The target is the bacterial flagellar protein FlgN.

Target sequence: MIENKLKLANSYLLKLIELTQEGIDDIKKARKDRLDKQNKEKNELIANFLQAKSELDEALLALANSKPDVSLQELLSDEINDLLKQLRFNLNTLNAKNKEFAKYIISVKEFYDNLLETMLQDNIQMNGYESKFKSEPTIKFKV

Starting minibinder sequence: MSKLEIIVKYIKEKPTKKTFEKMVKLLLKLLKENLDEEVVEEFIKKYKKASEDEKKEVLIEMDDKKYAIYKLAN

Folding the sequences together gives this model.
Amino acid sequence: MIENKLKLANSYLLKLIELTQEGIDDIKKARKDRLDKQNKEKNELIANFLQAKSELDEALLALANSKPDVSLQELLSDEINDLLKQLRFNLNTLNAKNKEFAKYIISVKEFYDNLLETMLQDNIQMNGYESKFKSEPTIKFKV
Amino acid sequence: MSKLEIIVKYIKEKPTKKTFEKMVKLLLKLLKENLDEEVVEEFIKKYKKASEDEKKEVLIEMDDKKYAIYKLAN
């Protein structure tokens, strides 16, 4: 029960790590055709992971409450402790991959912000768009 | 109208030469910072080979690929 929830949670994290790396590789090759599909699949995997993690947390709490005089660490088998170590490792790996992926997104956002500023310097005749950028607080993209 | 759509319309409507050159420099900086060297070299080669009318289409094509990345951030 706890063991199966841990195995399932780890399997979702491994798929997320792989999918995020595929996105990074595609970005470096200037490929865009799979990014929407990858994003949809990541959202499904995140939802599945959060459900498995919630069920795992509930099972761990129930175990701890069943024997309140014994520490949770003493209640867990060596196999379960190894799976928990794997979970922490996979979460750290995924976090590092997400930071790398986010770097590319930030770079692209900064490019577009700089490009729009360049356009404002050049084109007074951008009708309402230039007037909006010049006469109001700058409208920012949400990150 | 999205920021990308504004930029694409502007590129097609003939920016000044000064502004166009500045936009190319910004794009090259982004490409060199984020893409594999071989991809950047192919872009530069394609851009240099293109006629003056075609240069705008090369920029728009590469810009579209980067916009997809930007969409994922939102």

All structures and changes in binding described here are computed predictions rather than measurements.

The first trial combines L26W+L35E. The binder's Leu26, in helix 2, lies against the target's Phe111, Asn114 and Leu115, while its loop residue Leu35 touches the target's Lys28. Predicted binding is reduced, and the starting design remains the current lead. The variant cannot be placed reliably on the target, so its contacts are unknown. Tryptophan may be too bulky, or glutamate may pack less well than leucine.

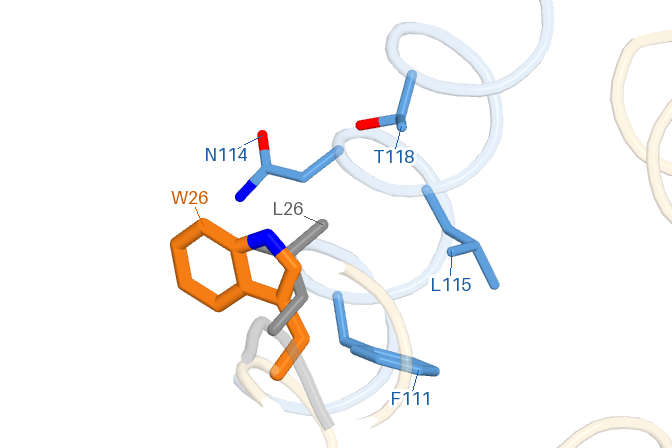
L26W overlaid on the lead's pose, with the old side chain in gray, the new one in orange, and the target's Phe111, Asn114, Leu115 and Thr118 in blue. Throughout, dashed lines are the polar contacts of just the one model drawn; the description keeps to bonds found in a majority of the models.

In L35K+K65R, the same loop leucine changes together with the binder's Lys65, which reaches from helix 4 to the target's Ala30 and Lys32. This pair is expected to hurt binding. No dependable structure emerges. A lysine at position 35 could be repelled by the target's Lys28 and Lys29, although the larger arginine head group might also be responsible.

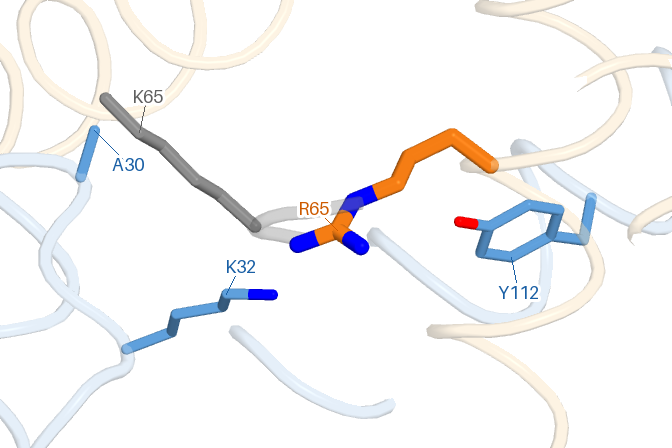
K65R superimposed on the lead's pose, beside the target's Ala30, Lys32 and Tyr112.

Y70Q replaces a helix 4 tyrosine that rests against the target's Lys109 and Tyr112. The result is a predicted loss. Where the glutamine sits is uncertain, but it probably cannot match the broad surface that an aromatic ring offers to a neighboring ring and to the hydrocarbon stem of a lysine.

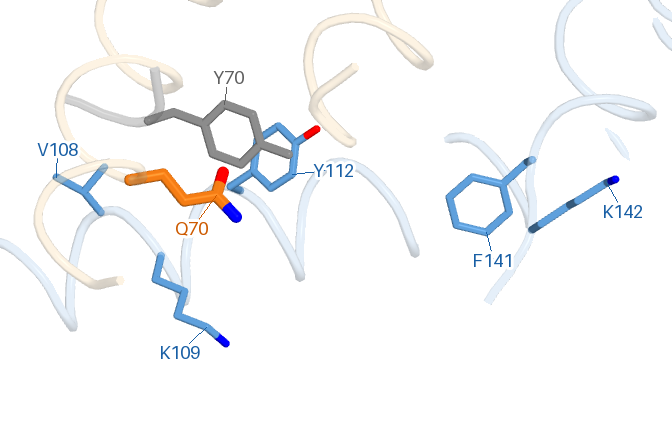
Y70Q with target residues including Val108, Lys109 and Tyr112.

The next replacement is T19H, in helix 2, where the binder's Thr19 both touches and hydrogen bonds to the target's Asp122. Histidine is predicted to weaken binding. Its contacts cannot be assigned with confidence. Although histidine can donate a hydrogen bond, its ring holds the donor farther from the backbone, which may not suit a site reached by a short hydroxyl side chain.

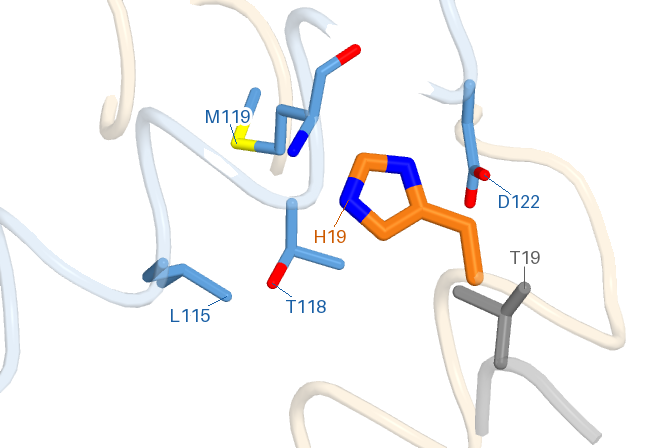
T19H near the target's Leu115, Thr118, Met119 and Asp122.

K3L+Y70E alters both ends of the binder. Lys3, in the opening loop, forms a salt bridge with the target's Asp113 and touches Leu116, while the binder's Tyr70 meets the target's Lys109 and Tyr112. Predicted binding falls, and the arrangement of the complex is unresolved. Removing the ring is already unfavorable in Y70Q and could account for this, but the lost lysine may contribute.

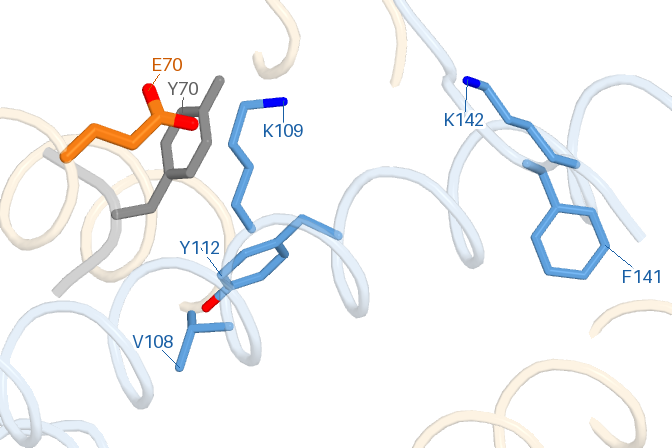
Y70E shown with the target's Val108, Lys109 and Tyr112, among others.

K3W changes only the lysine that contacts the target's Asp113 and Leu116. The replacement is expected to hurt. There is no trustworthy placement for the tryptophan, but one reading is that this position near the chain end favors a flexible, charged side chain over a large hydrophobic one.

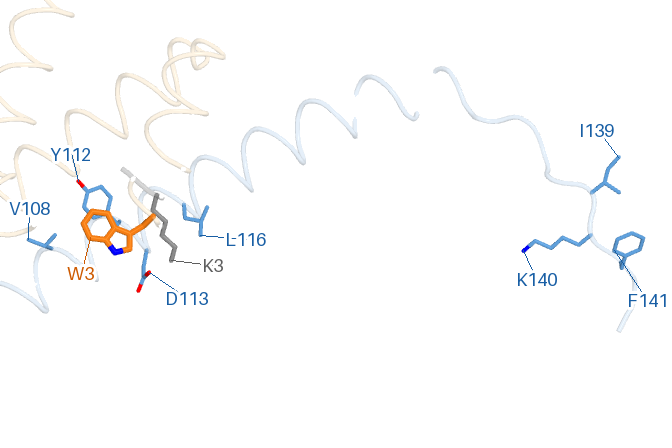
K3W amid target residues including Tyr112, Asp113 and Leu116.

With K3I, a smaller, branched side chain takes the place of that same partner of the target's Asp113 and Leu116. Predicted binding is again reduced, with no clear picture of the new contacts. Since two quite different nonpolar shapes are both disfavored, the loss of charge or polarity seems a likelier cause than bulk alone.

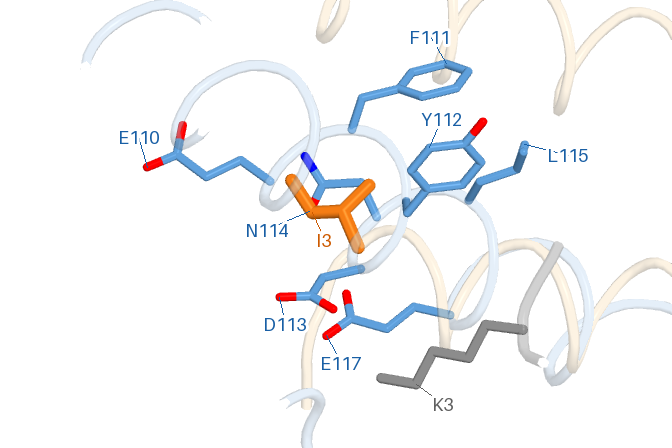
K3I laid over the lead's pose, near the target's Tyr112, Asp113 and Asn114.

P15Y+T16R changes the loop between the binder's first two helices. Pro15 only grazes the target's Asp122, whereas Thr16 hydrogen bonds to it. Together the replacements give a predicted loss. Arginine could in principle pair with aspartate, but no reliable model shows this. Losing either the proline's constraint on the loop or the threonine's hydroxyl may be the cost.

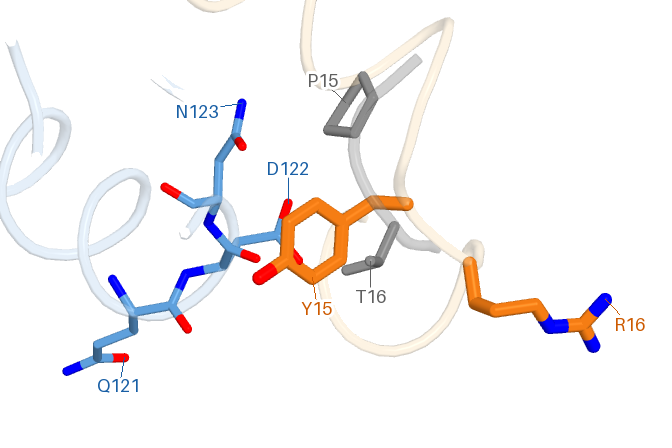
P15Y+T16R overlaid on the lead's pose, with the target's Gln121, Asp122 and Asn123.

Both replacements in L26Q+N34D fall in helix 2. The binder's Leu26 contacts the target's Phe111, Asn114 and Leu115, and its Asn34 lies against the target's Tyr104 while hydrogen bonding to Ser107. The combination is predicted to weaken binding and leaves the bound geometry in doubt. Either a polar amide against hydrophobic residues or a new charge beside an aromatic ring could be unfavorable.

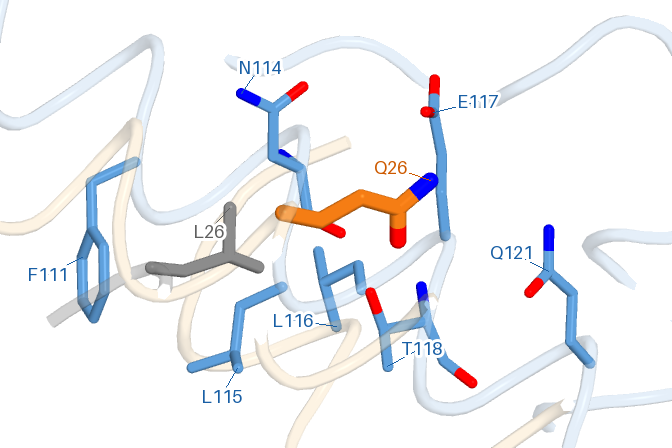
L26Q superimposed on the lead's pose, among target residues including Phe111, Asn114 and Leu115.

T19S removes a methyl group from the threonine that touches and hydrogen bonds to the target's Asp122. Predicted binding is improved, and this variant becomes the current lead. Ser19 keeps the hydrogen bond but no longer packs against the aspartate. Elsewhere, the binder's Ile7 trades the target's Met119 for Phe111, and the target's Leu115 gains contact with the binder's Tyr10 while losing Leu26. A backbone hydrogen bond between the binder's Asp63 and the target's Tyr112 also disappears. The smaller side chain may let the helices settle differently on the hydrophobic surface while preserving the polar link.

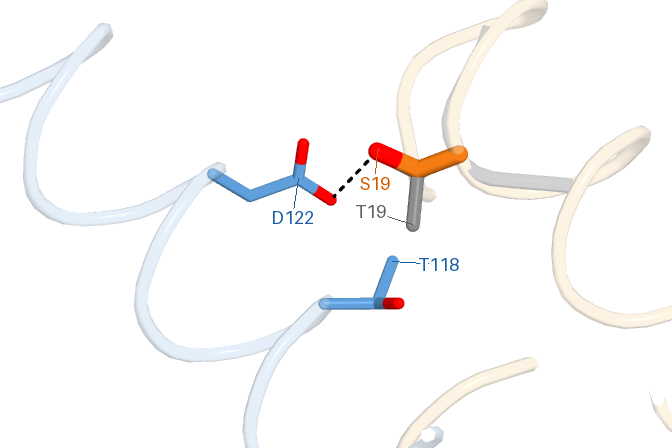
T19S beside the target's Thr118 and Asp122.

K3L is now tried alone on the lead carrying Ser19, in which Lys3 rests against the target's Tyr112 and shows no salt bridge. The predicted loss is large. The leucine cannot be located with confidence, and the lysine's modest contact does not explain so great an effect. A general preference for polarity here fits the position 3 variants better than a need for one particular ion pair.

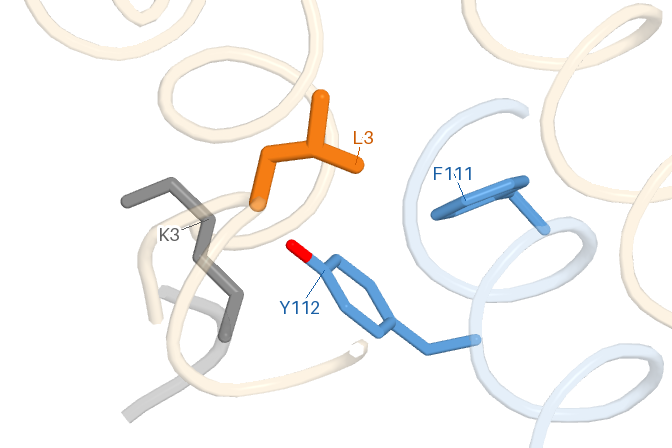
K3L laid over the lead's pose, next to the target's Phe111 and Tyr112.

M23S shortens a helix 2 methionine that contacts the target's Leu115. Predicted binding is sharply reduced. The new interface is uncertain, but serine is probably too short and polar to fill the same hydrophobic space, and it also favors a helix less than methionine does.

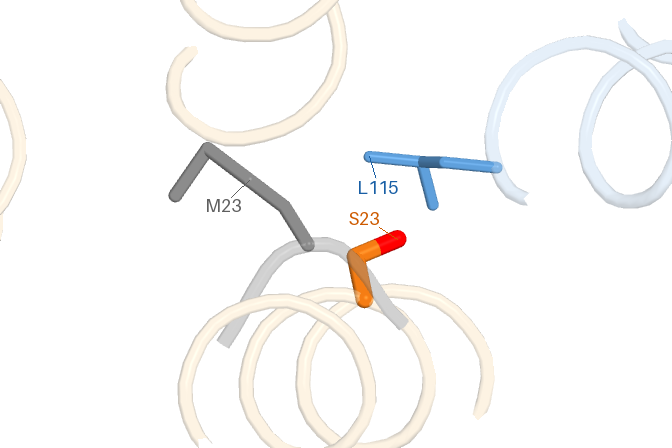
M23S with the target's Leu115.

In A68Y, an aromatic ring replaces the helix 4 methyl group that sits against the target's Lys32 and Leu35. This is expected to hurt considerably. No convincing bound arrangement is found. Where even alanine reaches the target, there may simply be no room for tyrosine.

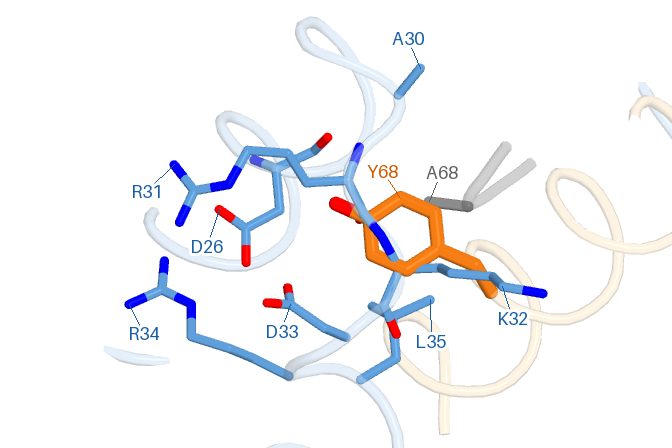
A68Y overlaid on the lead's pose, with target residues including Ala30, Lys32 and Leu35.

S19A+A68P removes the hydroxyl that bonds to the target's Asp122 and replaces the alanine facing the target's Lys32 and Leu35. A large predicted loss follows, without a dependable structure. Proline lacks a backbone amide hydrogen and could distort helix 4, while alanine cannot make serine's hydrogen bond. The trial does not separate these effects.

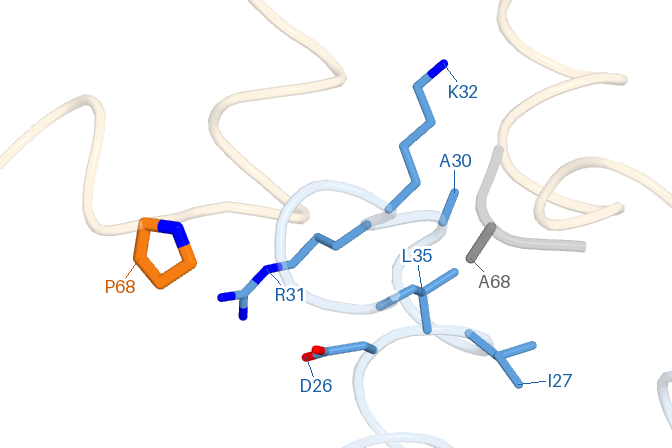
A68P superimposed on the lead's pose, near the target's Ala30, Lys32 and Leu35.

P15N changes just the loop proline, which makes only glancing contact with the target's Asp122. It is predicted to weaken binding. Contacts offer little explanation, since the old one is marginal and the new ones are undetermined. Proline may instead help by holding the loop in shape, which would also fit the result for P15Y+T16R.

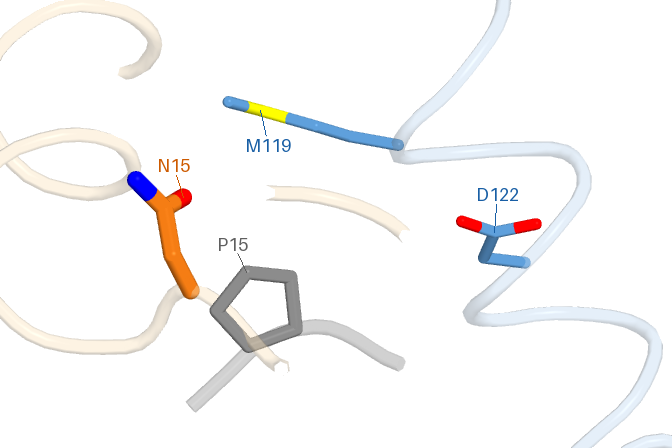
P15N with the target's Met119 and Asp122.

L4I+Y10F makes two conservative replacements. The binder's Leu4, in the opening loop, brushes the target's Tyr112, and its Tyr10, in helix 1, lies on the target's Leu115 and Met119. Predicted binding drops steeply. The variant has no reliable placement, and the earlier contacts do not account for the size of the loss. The missing hydroxyl or the altered branching at position 4 could matter.

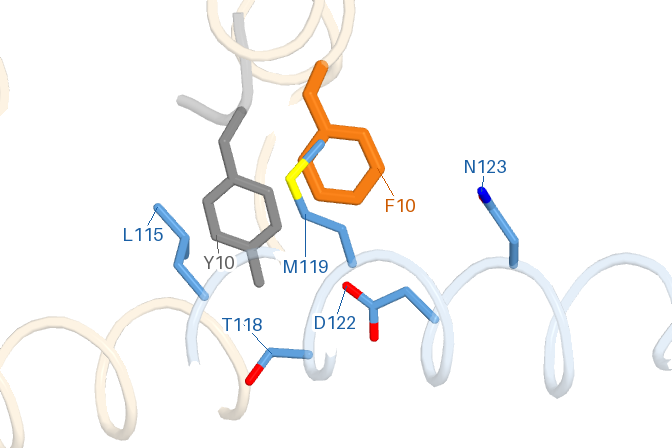
Y10F laid over the lead's pose, beside target residues including Leu115, Met119 and Asp122.

S19I+Y67F removes two hydroxyl groups. The binder's Ser19 hydrogen bonds to the target's Asp122, while its Tyr67, in helix 4, scarcely reaches the target's Lys32. The pair is expected to hurt, and the resulting contacts are unclear. Isoleucine's side chain cannot bond to aspartate, consistent with a preference for a small hydroxyl at position 19, though Y67F may share the responsibility.

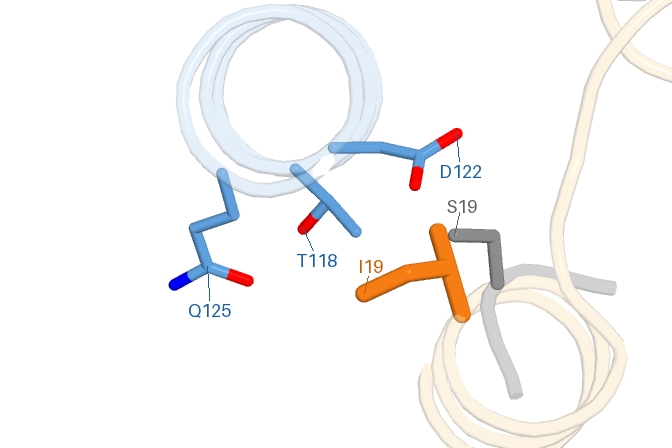
S19I near the target's Thr118, Asp122 and Gln125.

L26Q is next tested by itself. In the current lead, the binder's Leu26 touches the target's Phe111 and Asn114. Predicted binding is greatly reduced. Although the glutamine's position is unresolved, the effect belongs to this one replacement and suggests that the target's Phe111 is best met here by a nonpolar side chain of about leucine's size.

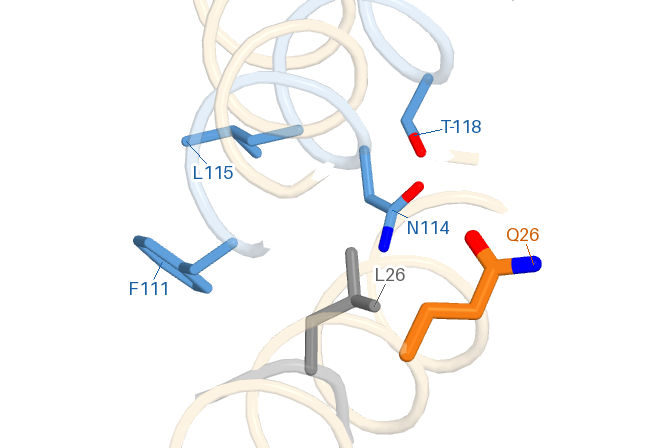
L26Q overlaid on the lead's pose, with the target's Phe111, Asn114, Leu115 and Thr118.

L35M+K66L replaces the binder's loop leucine, which touches the target's Lys28, and a helix 4 lysine that has no consistent target contact. The predicted gain is large, and both replacements join Ser19 in the current lead. Met35 keeps the contact with the target's Lys28 and also reaches Ala30. Leu66 nestles against the target's Val108, Phe111 and Tyr112.

Nearby, the binder's Asp63 and Tyr67 gain backbone hydrogen bonds with the target's Tyr112, and its Ile69 gains contact with the target's Ile105. The binder's Lys22 leaves the target's Thr118, and its Asp36 loses a salt bridge to the target's Lys29. Placing leucine instead of a charge beside a hydrophobic patch is a plausible source of the gain, but neither replacement is tested alone.

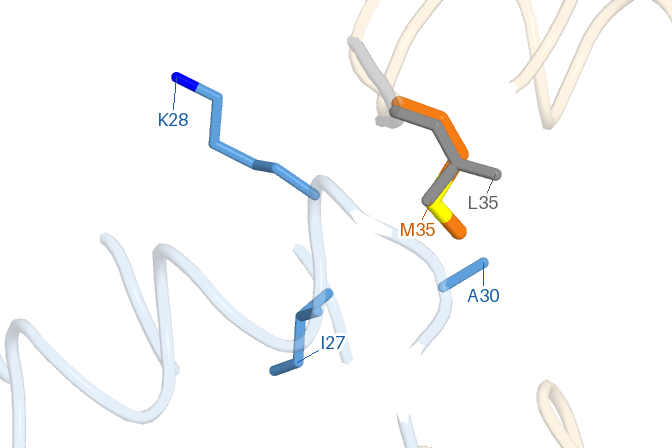
L35M beside the target's Ile27, Lys28 and Ala30.

The best design in the series carries T19S+L35M+K66L. Its predicted binding is much improved over the start, and its interface is modelled with confidence.

Final sequence: MSKLEIIVKYIKEKPTKKSFEKMVKLLLKLLKENMDEEVVEEFIKKYKKASEDEKKEVLIEMDDKLYAIYKLAN

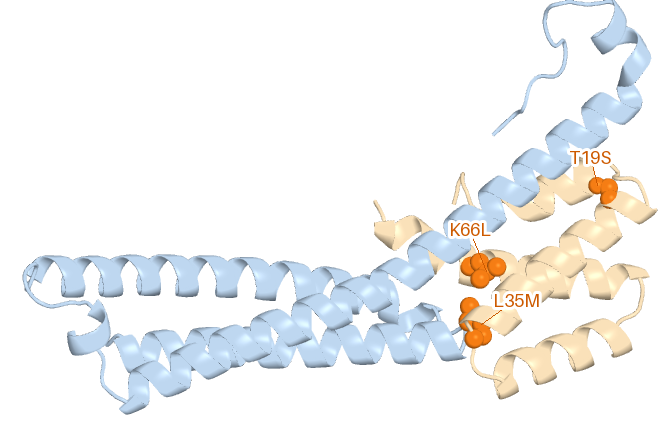
The whole final complex, with the target in pale blue, the binder in pale orange, and side chains that differ from the start as orange spheres.

The predictions favor a binder that covers FlgN's helical surface at Val108, Phe111, Tyr112 and Leu115 with nonpolar side chains. The binder supplies Ile6, Ile7 and Tyr10 from helix 1, Met23, Leu26, Leu27 and Leu30 from helix 2, and Leu66, Ile69 and Tyr70 from helix 4. A second target region, from Ile27 to Asn39, is met by binder residues including Met35, Leu72 and the small Ala68. Polar links complete the modelled interface, joining the binder's Asn34, Asp36 and Asp64 to the target's Ser107, Lys28 and Lys32, respectively, and its Asp63 and Tyr67 to the target's Tyr112.

Serine is favored at binder position 19, lysine at 3 and proline at 15, although none is among the final model's main contacts. The predictions argue against polar replacements at 23, 26 and 70, hydrophobic ones at 3, and bulky side chains at 19 and 68.